The target is a protein of the ArsR transcriptional regulator family, from the archaeon Candidatus Aenigmatarchaeota; the sequence used may be only one domain of it. Many ArsR proteins are DNA-binding repressors.

Target sequence: MSWRLFVSDSDPYRKLLREYEVLVLDFFEDRRGVWVTARDVWEYVDERLGGETGFPRMVILSLLKRLVEAGIIENRKEERAGRVYSYYLMPRT

The site combines a greasy helical surface (L17, F55, M58, V59, L61) with positive charge (R57, K65, R66) and a strand region carrying K77, R83, V84, Y85 and Y88. Y13 and W42 add aromatic surface, and the loop from G51 to G54 forms another edge.

The binder is a 92-residue helical miniprotein.

Starting binder sequence: NSLGLSPEAQALIRKADAVKEKEFALLDEIDESGEVTAEQEEKLLELFDEFIALDAQIFALLPPEQRKRYWAEIQEEFRENARRRRRRRRAR

Predicted starting complex, target first:
């Protein structure tokens, strides 16, 4: 995430990230032990926010990367028909 | 320009707009295919990081009142693009 986004707690980018972090964690908590894609996550967030999510997809990808780096979720890559896909998992424990 | 901006700010905004167009094109590609590859995820992240870095430079050149307007314009542009993608999916 860019250094610029979080100048203060009242910054609109910071509020947006906090809201999406809650939704992303809710998504994974309800689906522990299930491998999901980034598209599954942003479709969930899109439904919860009323379909105005063009910008949030990039925010959600940034959050997924951070959650993987923090060890909260796992990332696995799988190749199919010459294309590579990422899957994400929050473990049961 | 609606914000009365310096030439430096205008140049940065043009660069940010070019990055946004690439982001929108990639999002359209993903919606059309119904899938997102790891390469597409990485590209979206690269474009987002680039956009945010430019945005930070633009914000540094704007007085606080213009920062709010600029942020609102960015948010509305992304919302409008999302609405256009939804309309295309319904039409298919």
């Amino acid at each position: 995430m860019s250094w610029r986004l979080f100048v203060s707690d009242s910054d609109p980018y910071r509020k947006l990230l906090r809201e999406y972090e809650v939704l992303v964690l809710d998504f994974f908590e309800d689906r522990r032990g299930v491998w999901v894609t980034a598209r599954d996550v942003w479709e969930y967030v899109d439904e919860r926010l009323g379909g105005e999510t063009g910008f949030p997809r990039m925010v959600i990808l940034s959050l997924l990367k951070r959650l993987v780096e923090a060890g909260i979720i796992e990332n696995r890559k799988e190749e199919r028909a010459g294309r590579v896909y990422s899957y994400y998992l929050m473990p049961r424990t | 320009n609606s914000l009365g901006l310096s030439p430096e700010a205008q140049a940065l905004i043009r660069k940010a707009d070019a990055v946004k167009e690439k982001e929108f094109a990639l999002l359209d590609e993903i919606d059309e295919s119904g899938e997102v590859t790891a390469e597409q995820e990485e590209k979206l992240l690269e474009l987002f990081d680039e956009f945010i870095a430019l945005d930070a430079q633009i914000f540094a050149l704007l007085p606080p009142e213009q920062r709010k307007r600029y942020w609102a314009e960015i948010q509305e542009e992304f919302r409008e693009n999302a609405r256009r993608r939804r309309r295309r999916r319904r039409a298919r």

Its second helix lies along the target's helices, with L44, L45 and F48 on the greasy patch. The loop before that helix meets the strands, and the third helix reaches Y13 and the G51–G54 loop. Every structure and every effect described here is computed; nothing has been measured at the bench.

The first step combines E23Q, E41P, F48W and F59L. Predicted binding is much weaker, so the parent sequence stays. Before the change, binder E41 hydrogen-bonds to the target's Y88 and packs against L61, while F48 covers F55, M58 and V59. Afterwards the model no longer settles on a trustworthy placement, so no new contacts can be read. Proline tends to disrupt helices, which may make E41P a contributor, but the four mutations are not separated.

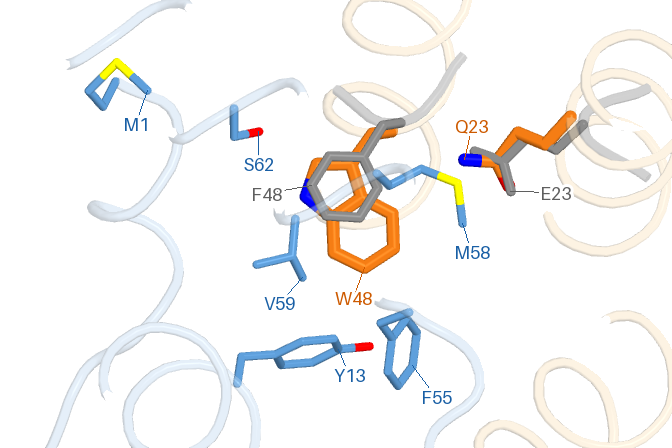
Close-up of F48W and E23Q, with old side chains gray, new ones orange and target residues including F55, M58 and V59 blue. Each close-up shows one of several predicted models, with close polar atoms joined by dashes; the text follows the consensus of the predictions, so the two can differ.

The next step brings L27T, F48Y, R79D and R86W. Together they are predicted to be neutral, and the parent sequence is kept. On helix 1, T27 still touches the target's R57 but loses M58. Y48 gives up F55 and reaches Y13 and S62. On helix 3, D79 trades E52 for T53 and a hydrogen bond to the backbone of G54, while W86 packs along E47, G50 and G51. The binder shifts, and R83 loses its salt bridge with E52. Gains and losses may simply offset each other.

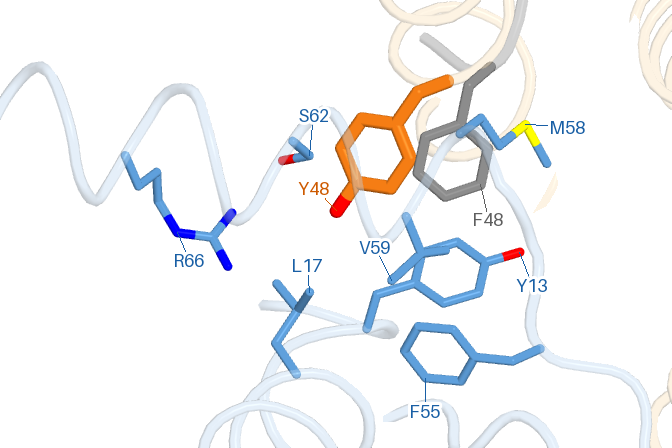
Close-up of F48Y beside the target's Y13, F55, M58, V59 and S62.

S2P, E23N, L27N and I52V come next. Predicted binding is stronger, and all four mutations enter the parent sequence. L27 on helix 1 packs against the target's R57 and M58; N27 instead hydrogen-bonds to R57 through both its backbone and its side chain. N23 now packs on M58, which E23 only grazes. V52, on helix 2, moves from Y13 to S2, and P2 touches nothing. A polar amide probably suits charged R57 better than leucine does, although the step does not isolate L27N.

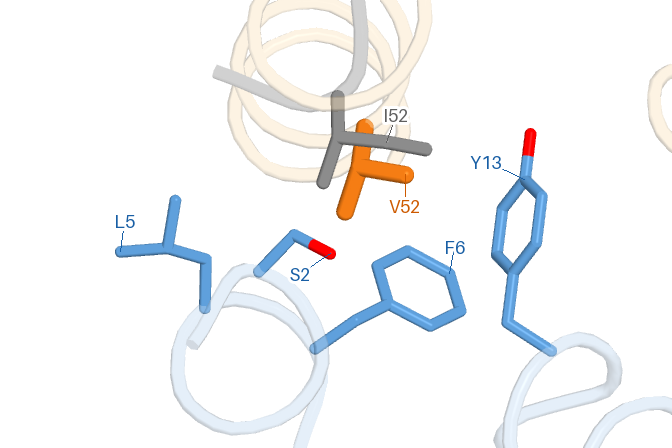
Close-up of I52V beside the target's S2, L5, F6 and Y13.

E41V, A56L and R92K follow. This set is predicted to be deleterious and is not carried forward. V41, on helix 2, keeps its packing on the target's L61 but loses the hydrogen bond to Y88, which valine's side chain cannot make; that is a likely part of the cost. L56 adds L5 to the existing contact with F6, and K92 no longer sits near the like-charged R39. Neither change rescues the result.

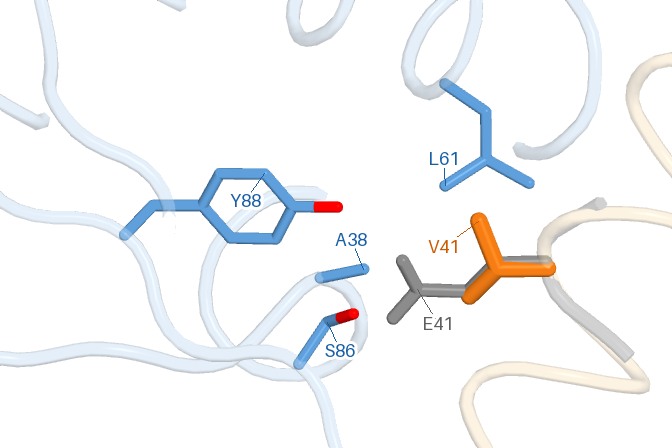
Close-up of E41V beside the target's A38, L61, S86 and Y88.

With A38S, R79I and A82L, predicted binding is weaker, and the parent sequence is unchanged. At the start of helix 2, S38 keeps the backbone pairing with the target's V84 and adds Y85 and a hydrogen bond to S86. On helix 3, I79 exchanges T53 for G54, and L82 packs on G51 and G54. N27 loses its packing on R57, but the contacts as a whole look no poorer and do not explain the drop.

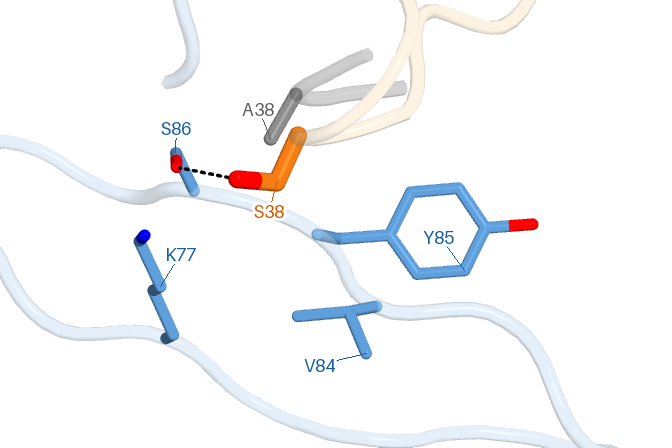
Close-up of A38S beside the target's K77, V84, Y85 and S86.

L44V, L45M, R79H and R83Y are then made together. Predicted binding is much weaker, and none is kept. V44 loses the target's W42 but gains M58, and M45 swaps S62 for K65; both still pack on L61. H79 gains a hydrogen bond to the backbone of G54. Y83, on helix 3, makes no steady contact where R83 had a salt bridge with E52. Losing that charge pairing may contribute, but the step cannot show how much.

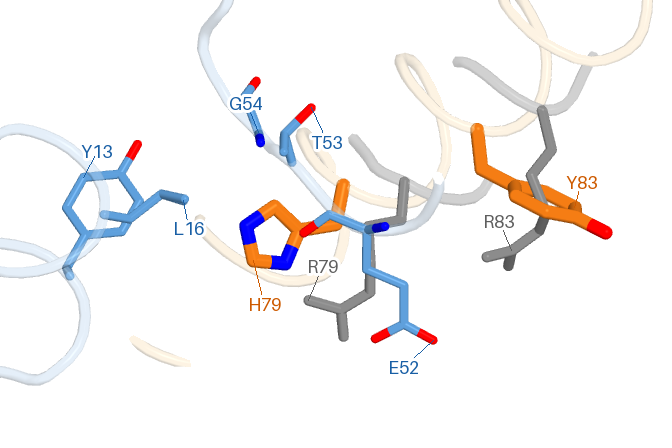
Close-up of R79H and R83Y beside the target's E52, T53 and G54.

Another step holds E35Y, A38K, F59Y and Q75R. It is predicted to be strongly deleterious, and the parent sequence stands. In the loop before helix 2, E35 has a salt bridge with the target's R80 and both packs on and hydrogen-bonds to Y85; Y35 only brushes Y85. K38 keeps its backbone pairing with V84 but now lies against K77, also positive. Y59 loses F6, and R75 makes only light contacts. Removing the negative charge at 35 is a plausible part of the loss.

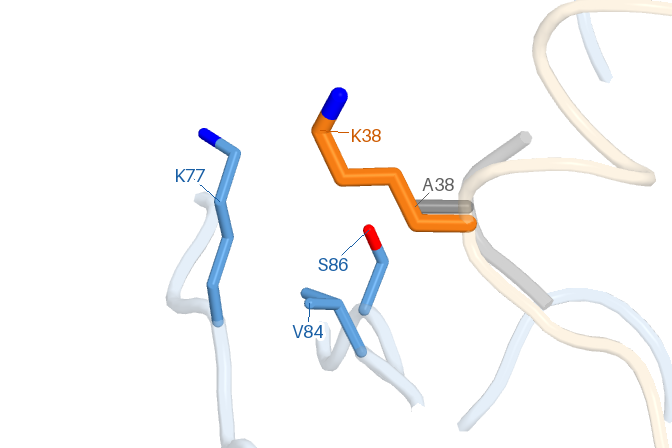
Close-up of A38K beside the target's K77, V84 and S86.

D31Q, D55F, W71Y and R92E make up the following step. Predicted binding is weaker, so nothing changes in the parent sequence. D31, on helix 1, forms a salt bridge with the target's R57; neutral Q31 merely grazes it, a likely contributor. F55 on the binder swaps a hydrogen bond to Y13 for packing on F6. Y71, on helix 3, leaves P12 and F55 for F6 while holding Y13, and E92 has no steady contact.

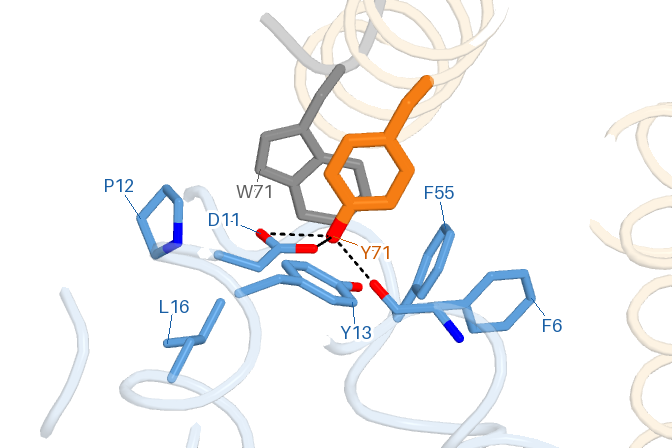
Close-up of W71Y beside the target's F6, P12, Y13 and F55.

The mutations E41N, L45I, D49Q and I74E are predicted to be deleterious as a set, and the parent sequence remains as it was. N41 still packs on the target's L61 but loses the hydrogen bond to Y88. I45 keeps L61 and exchanges S62 for K65. Q49 loses a light touch on S2, and E74 only grazes Y13. N27, itself unchanged, also loses its side-chain hydrogen bond to R57. The weakened polar contacts may account for part of the drop.

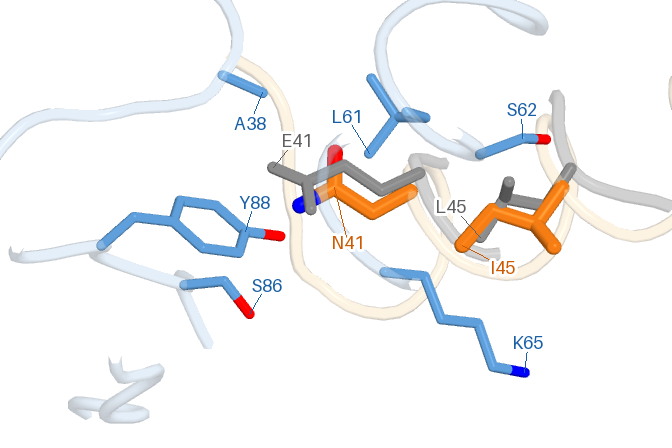
Close-up of E41N and L45I beside the target's L61, S62, K65 and Y88.

T37L, L45A and E73Q are next. Predicted binding is stronger, and all three join the parent sequence. In the loop, L37 packs on the target's R83 and Y85, as T37 did. A45, on helix 2, keeps L61 and trades S62 for K65, while Q73 touches nothing. Nearby, E35 gains a salt bridge with R83, and binder A38 reaches Y85. Leucine's larger greasy side chain may suit Y85 better than threonine, though L45A could share the benefit.

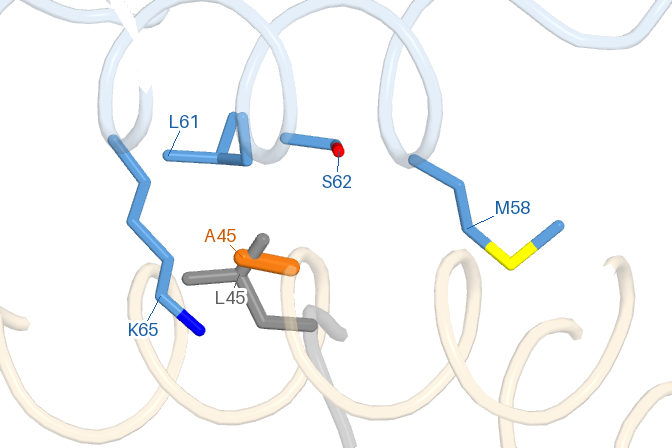
Close-up of L45A beside the target's M58, L61, S62 and K65.

K43R, E46A and F78H arrive together. Predicted binding is weaker, and the parent sequence is retained. Positions 43 and 46 make no steady contact before or after. F78, on helix 3, packs on the target's G54, F55 and M58; H78 loses the last two and instead contacts R4, T53 and G54, with hydrogen bonds to the backbones of T53 and G54. The whole binder shifts. Polar histidine is probably a poorer partner for F55 and M58.

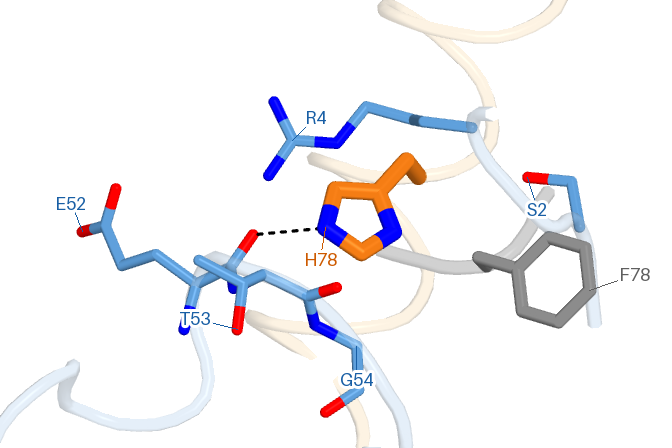
Close-up of F78H, with the old binder laid onto the new pose, beside the target's S2, R4, T53 and G54.

The step with N27Q, L37T, A45L and R86K is predicted to be deleterious, and all four are dropped. Q27 packs on the target's R57 but makes neither of asparagine's hydrogen bonds. T37 keeps R83 and Y85; L45 keeps L61 and returns from K65 to S62. K86 loses the hydrogen bond that R86 makes to the backbone of G51. The lost hydrogen bonds at 27 and 86 offer a plausible reason, without separating the four mutations.

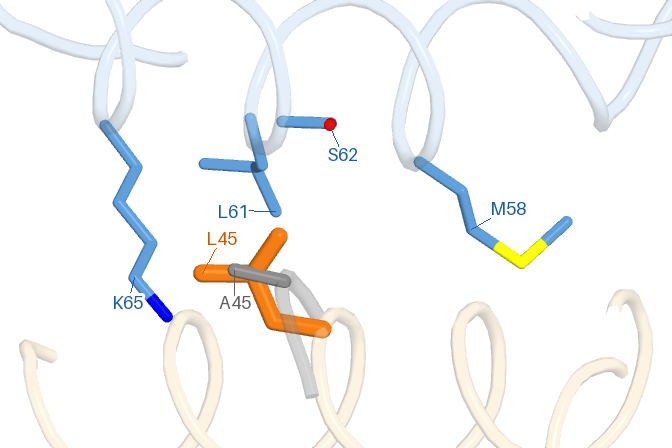
Close-up of A45L beside the target's M58, L61, S62 and K65.

W71Y, F78L and A82N also give weaker predicted binding, leaving the parent sequence in place. W71 packs on the target's P12 and Y13, whereas Y71 only skims L5 and D11. L78 keeps G54 and F55, adds Y13 and P56, and loses M58. N82 gains a hydrogen bond to the backbone of G51, but R86 loses its own there. Tyrosine's smaller aromatic surface at 71 may be part of the problem.

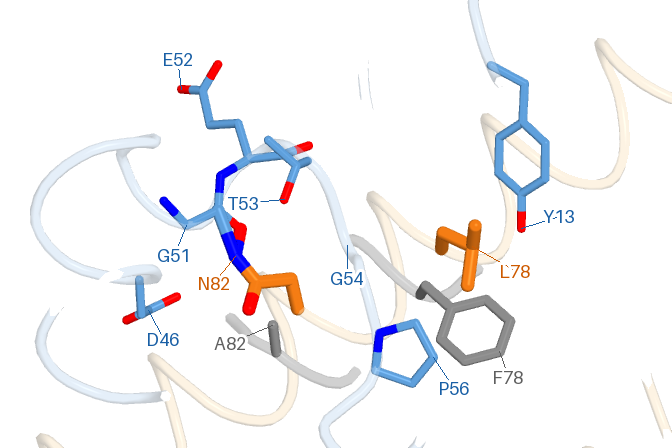
Close-up of F78L and A82N beside the target's Y13, G51, G54 and P56.

L54I, I58A and F78H form another step, predicted to be deleterious and not adopted. Binder positions 54 and 58 have no steady target contact in either model. H78 loses all of F78's packing on the target's G54, F55 and M58, and the binder shifts; F59 also leaves P12. Loss of greasy contact at 78 fits the weaker prediction, but changes at 54 and 58 could affect the binder itself.

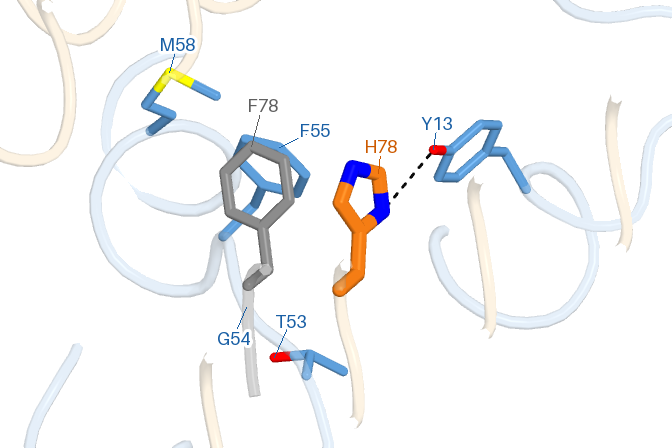
Close-up of F78H beside the target's T53, G54, F55 and M58.

F51V, L62M and F78H are predicted to be neutral together, and the parent sequence is kept. Here H78 stays on the target's G54 and F55, exchanging M58 for P56. V51 makes only light contacts, as F51 did, and M62 makes none. W71 gains F55, while N27 loses its side-chain hydrogen bond to R57 and D49 loses one to S62. Keeping contact with F55 may help this version hold level.

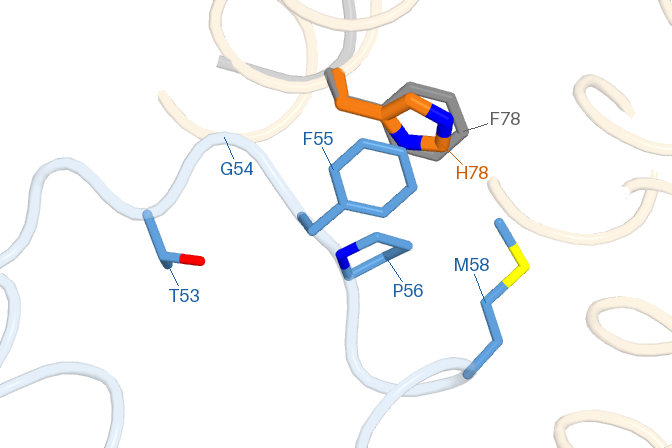
Close-up of F78H beside the target's G54, F55, P56 and M58.

L37A, E41D, R79E and R86E bring weaker predicted binding, and none is retained. A37 only skims the target's V84 and Y85, where L37 packs on R83 and Y85. D41 keeps L61 and the hydrogen bond to Y88 but loses the target's A38. E79 barely meets T53, and E86 loses G51. The binder shifts, costing D55 its contacts with Y13. Alanine's smaller side chain is one likely weakness.

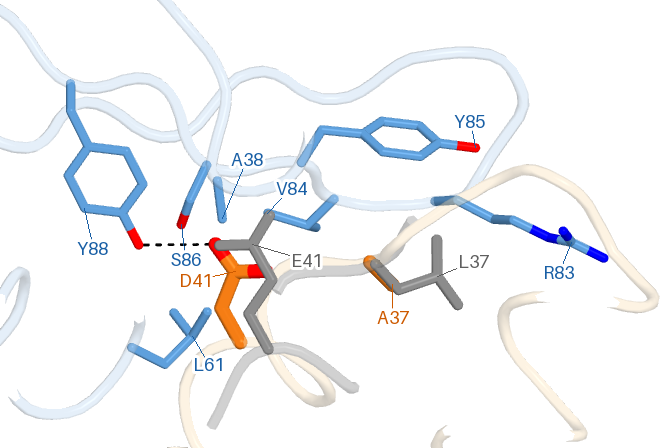
Close-up of E41D and L37A beside the target's L61, V84, Y85 and Y88.

E35K, F48I, D49S and V52W are predicted to be deleterious, so the parent sequence carries on unchanged. K35 still packs on the target's Y85 but loses its hydrogen bond there and the salt bridge with R83. I48 keeps M58 and V59 but drops L17 and S62. S49 loses the salt bridges with K65 and R66, and W52 moves from F6 to S2 and L17. Replacing negative charge with positive at 35, near R83, is a probable contributor.

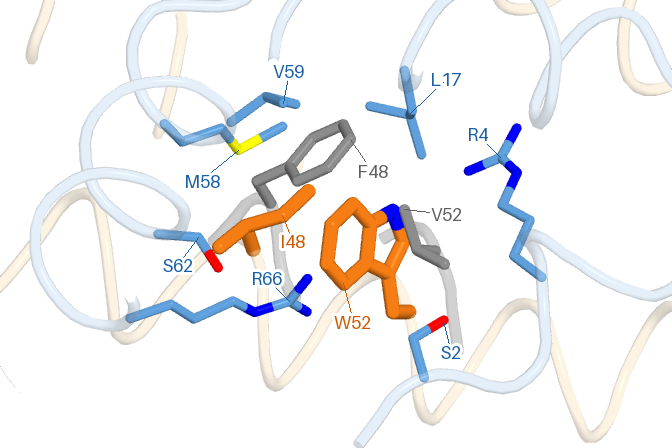
Close-up of F48I and V52W beside the target's S2, L17, M58, V59 and S62.

With E32Q, F78H and R88I, predicted binding is weaker, and the parent sequence is preserved. Positions 32 and 88 have no steady target contact before or after. H78 leaves the target's G54, F55 and M58 and packs on Y13 instead, while D55 loses both its packing on Y13 and its hydrogen bond to it. The loss of greasy contact at 78 probably matters, though the other mutations remain possible contributors.

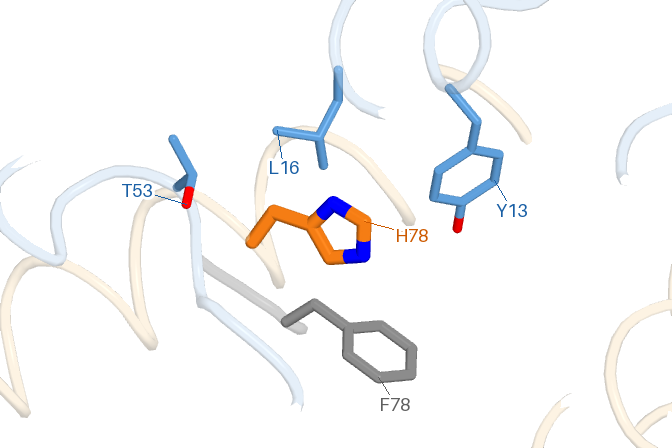
Close-up of F78H, with the old binder laid onto the new pose, beside the target's Y13, L16 and T53.

The best design is therefore the one reached with T37L, L45A and E73Q, on top of S2P, E23N, L27N and I52V. Its predicted binding is far stronger than the starting design's.

Final binder sequence: NPLGLSPEAQALIRKADAVKEKNFALNDEIDESGEVLAEQEEKLAELFDEFVALDAQIFALLPPEQRKRYWAQIQEEFRENARRRRRRRRAR

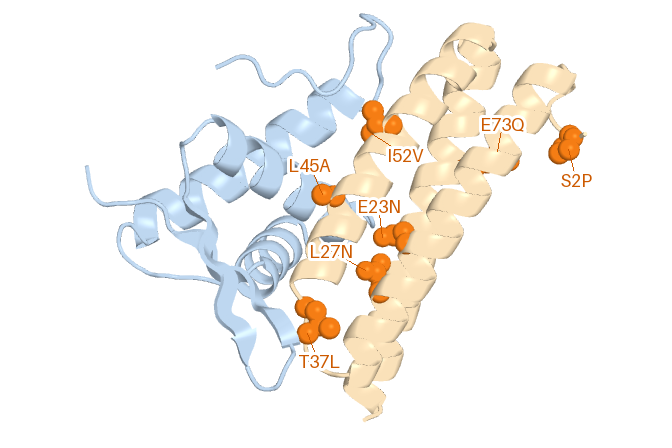
The whole final complex, with the target pale blue, the binder pale orange and the side chains that differ from the start shown as orange spheres.

For this target, the predictions favor a greasy core edged with well-placed charge. On helix 2, L44, A45 and F48 cover M58, L61 and neighboring residues. Position 45 appears to tolerate a small side chain, and F48 is best kept aromatic: tyrosine came out neutral in a mixed step, isoleucine weaker. On helix 3, W71 and F78 call for large greasy side chains; histidine at 78 is weaker in three combinations and neutral in one.

Around that core, the favored side chains are acidic at D31 for R57, at E35 for R83 and Y85, and at D49 for K65 and R66. E41 serves Y88 and L61 together, and none of its tested replacements helps. N27 suits R57, while leucine at 37 is favored over threonine or alanine. R86 is worth keeping for the backbone of G51, though tryptophan there was neutral in a mixed step.

What to avoid is positive charge at 35, loss of the acids facing the target's arginines and lysines, and polar substitutions under F55 and M58. Extra contacts alone are a poor guide, as A38S with its partners shows. Because every step combines mutations, these preferences are best read as leads rather than isolated effects.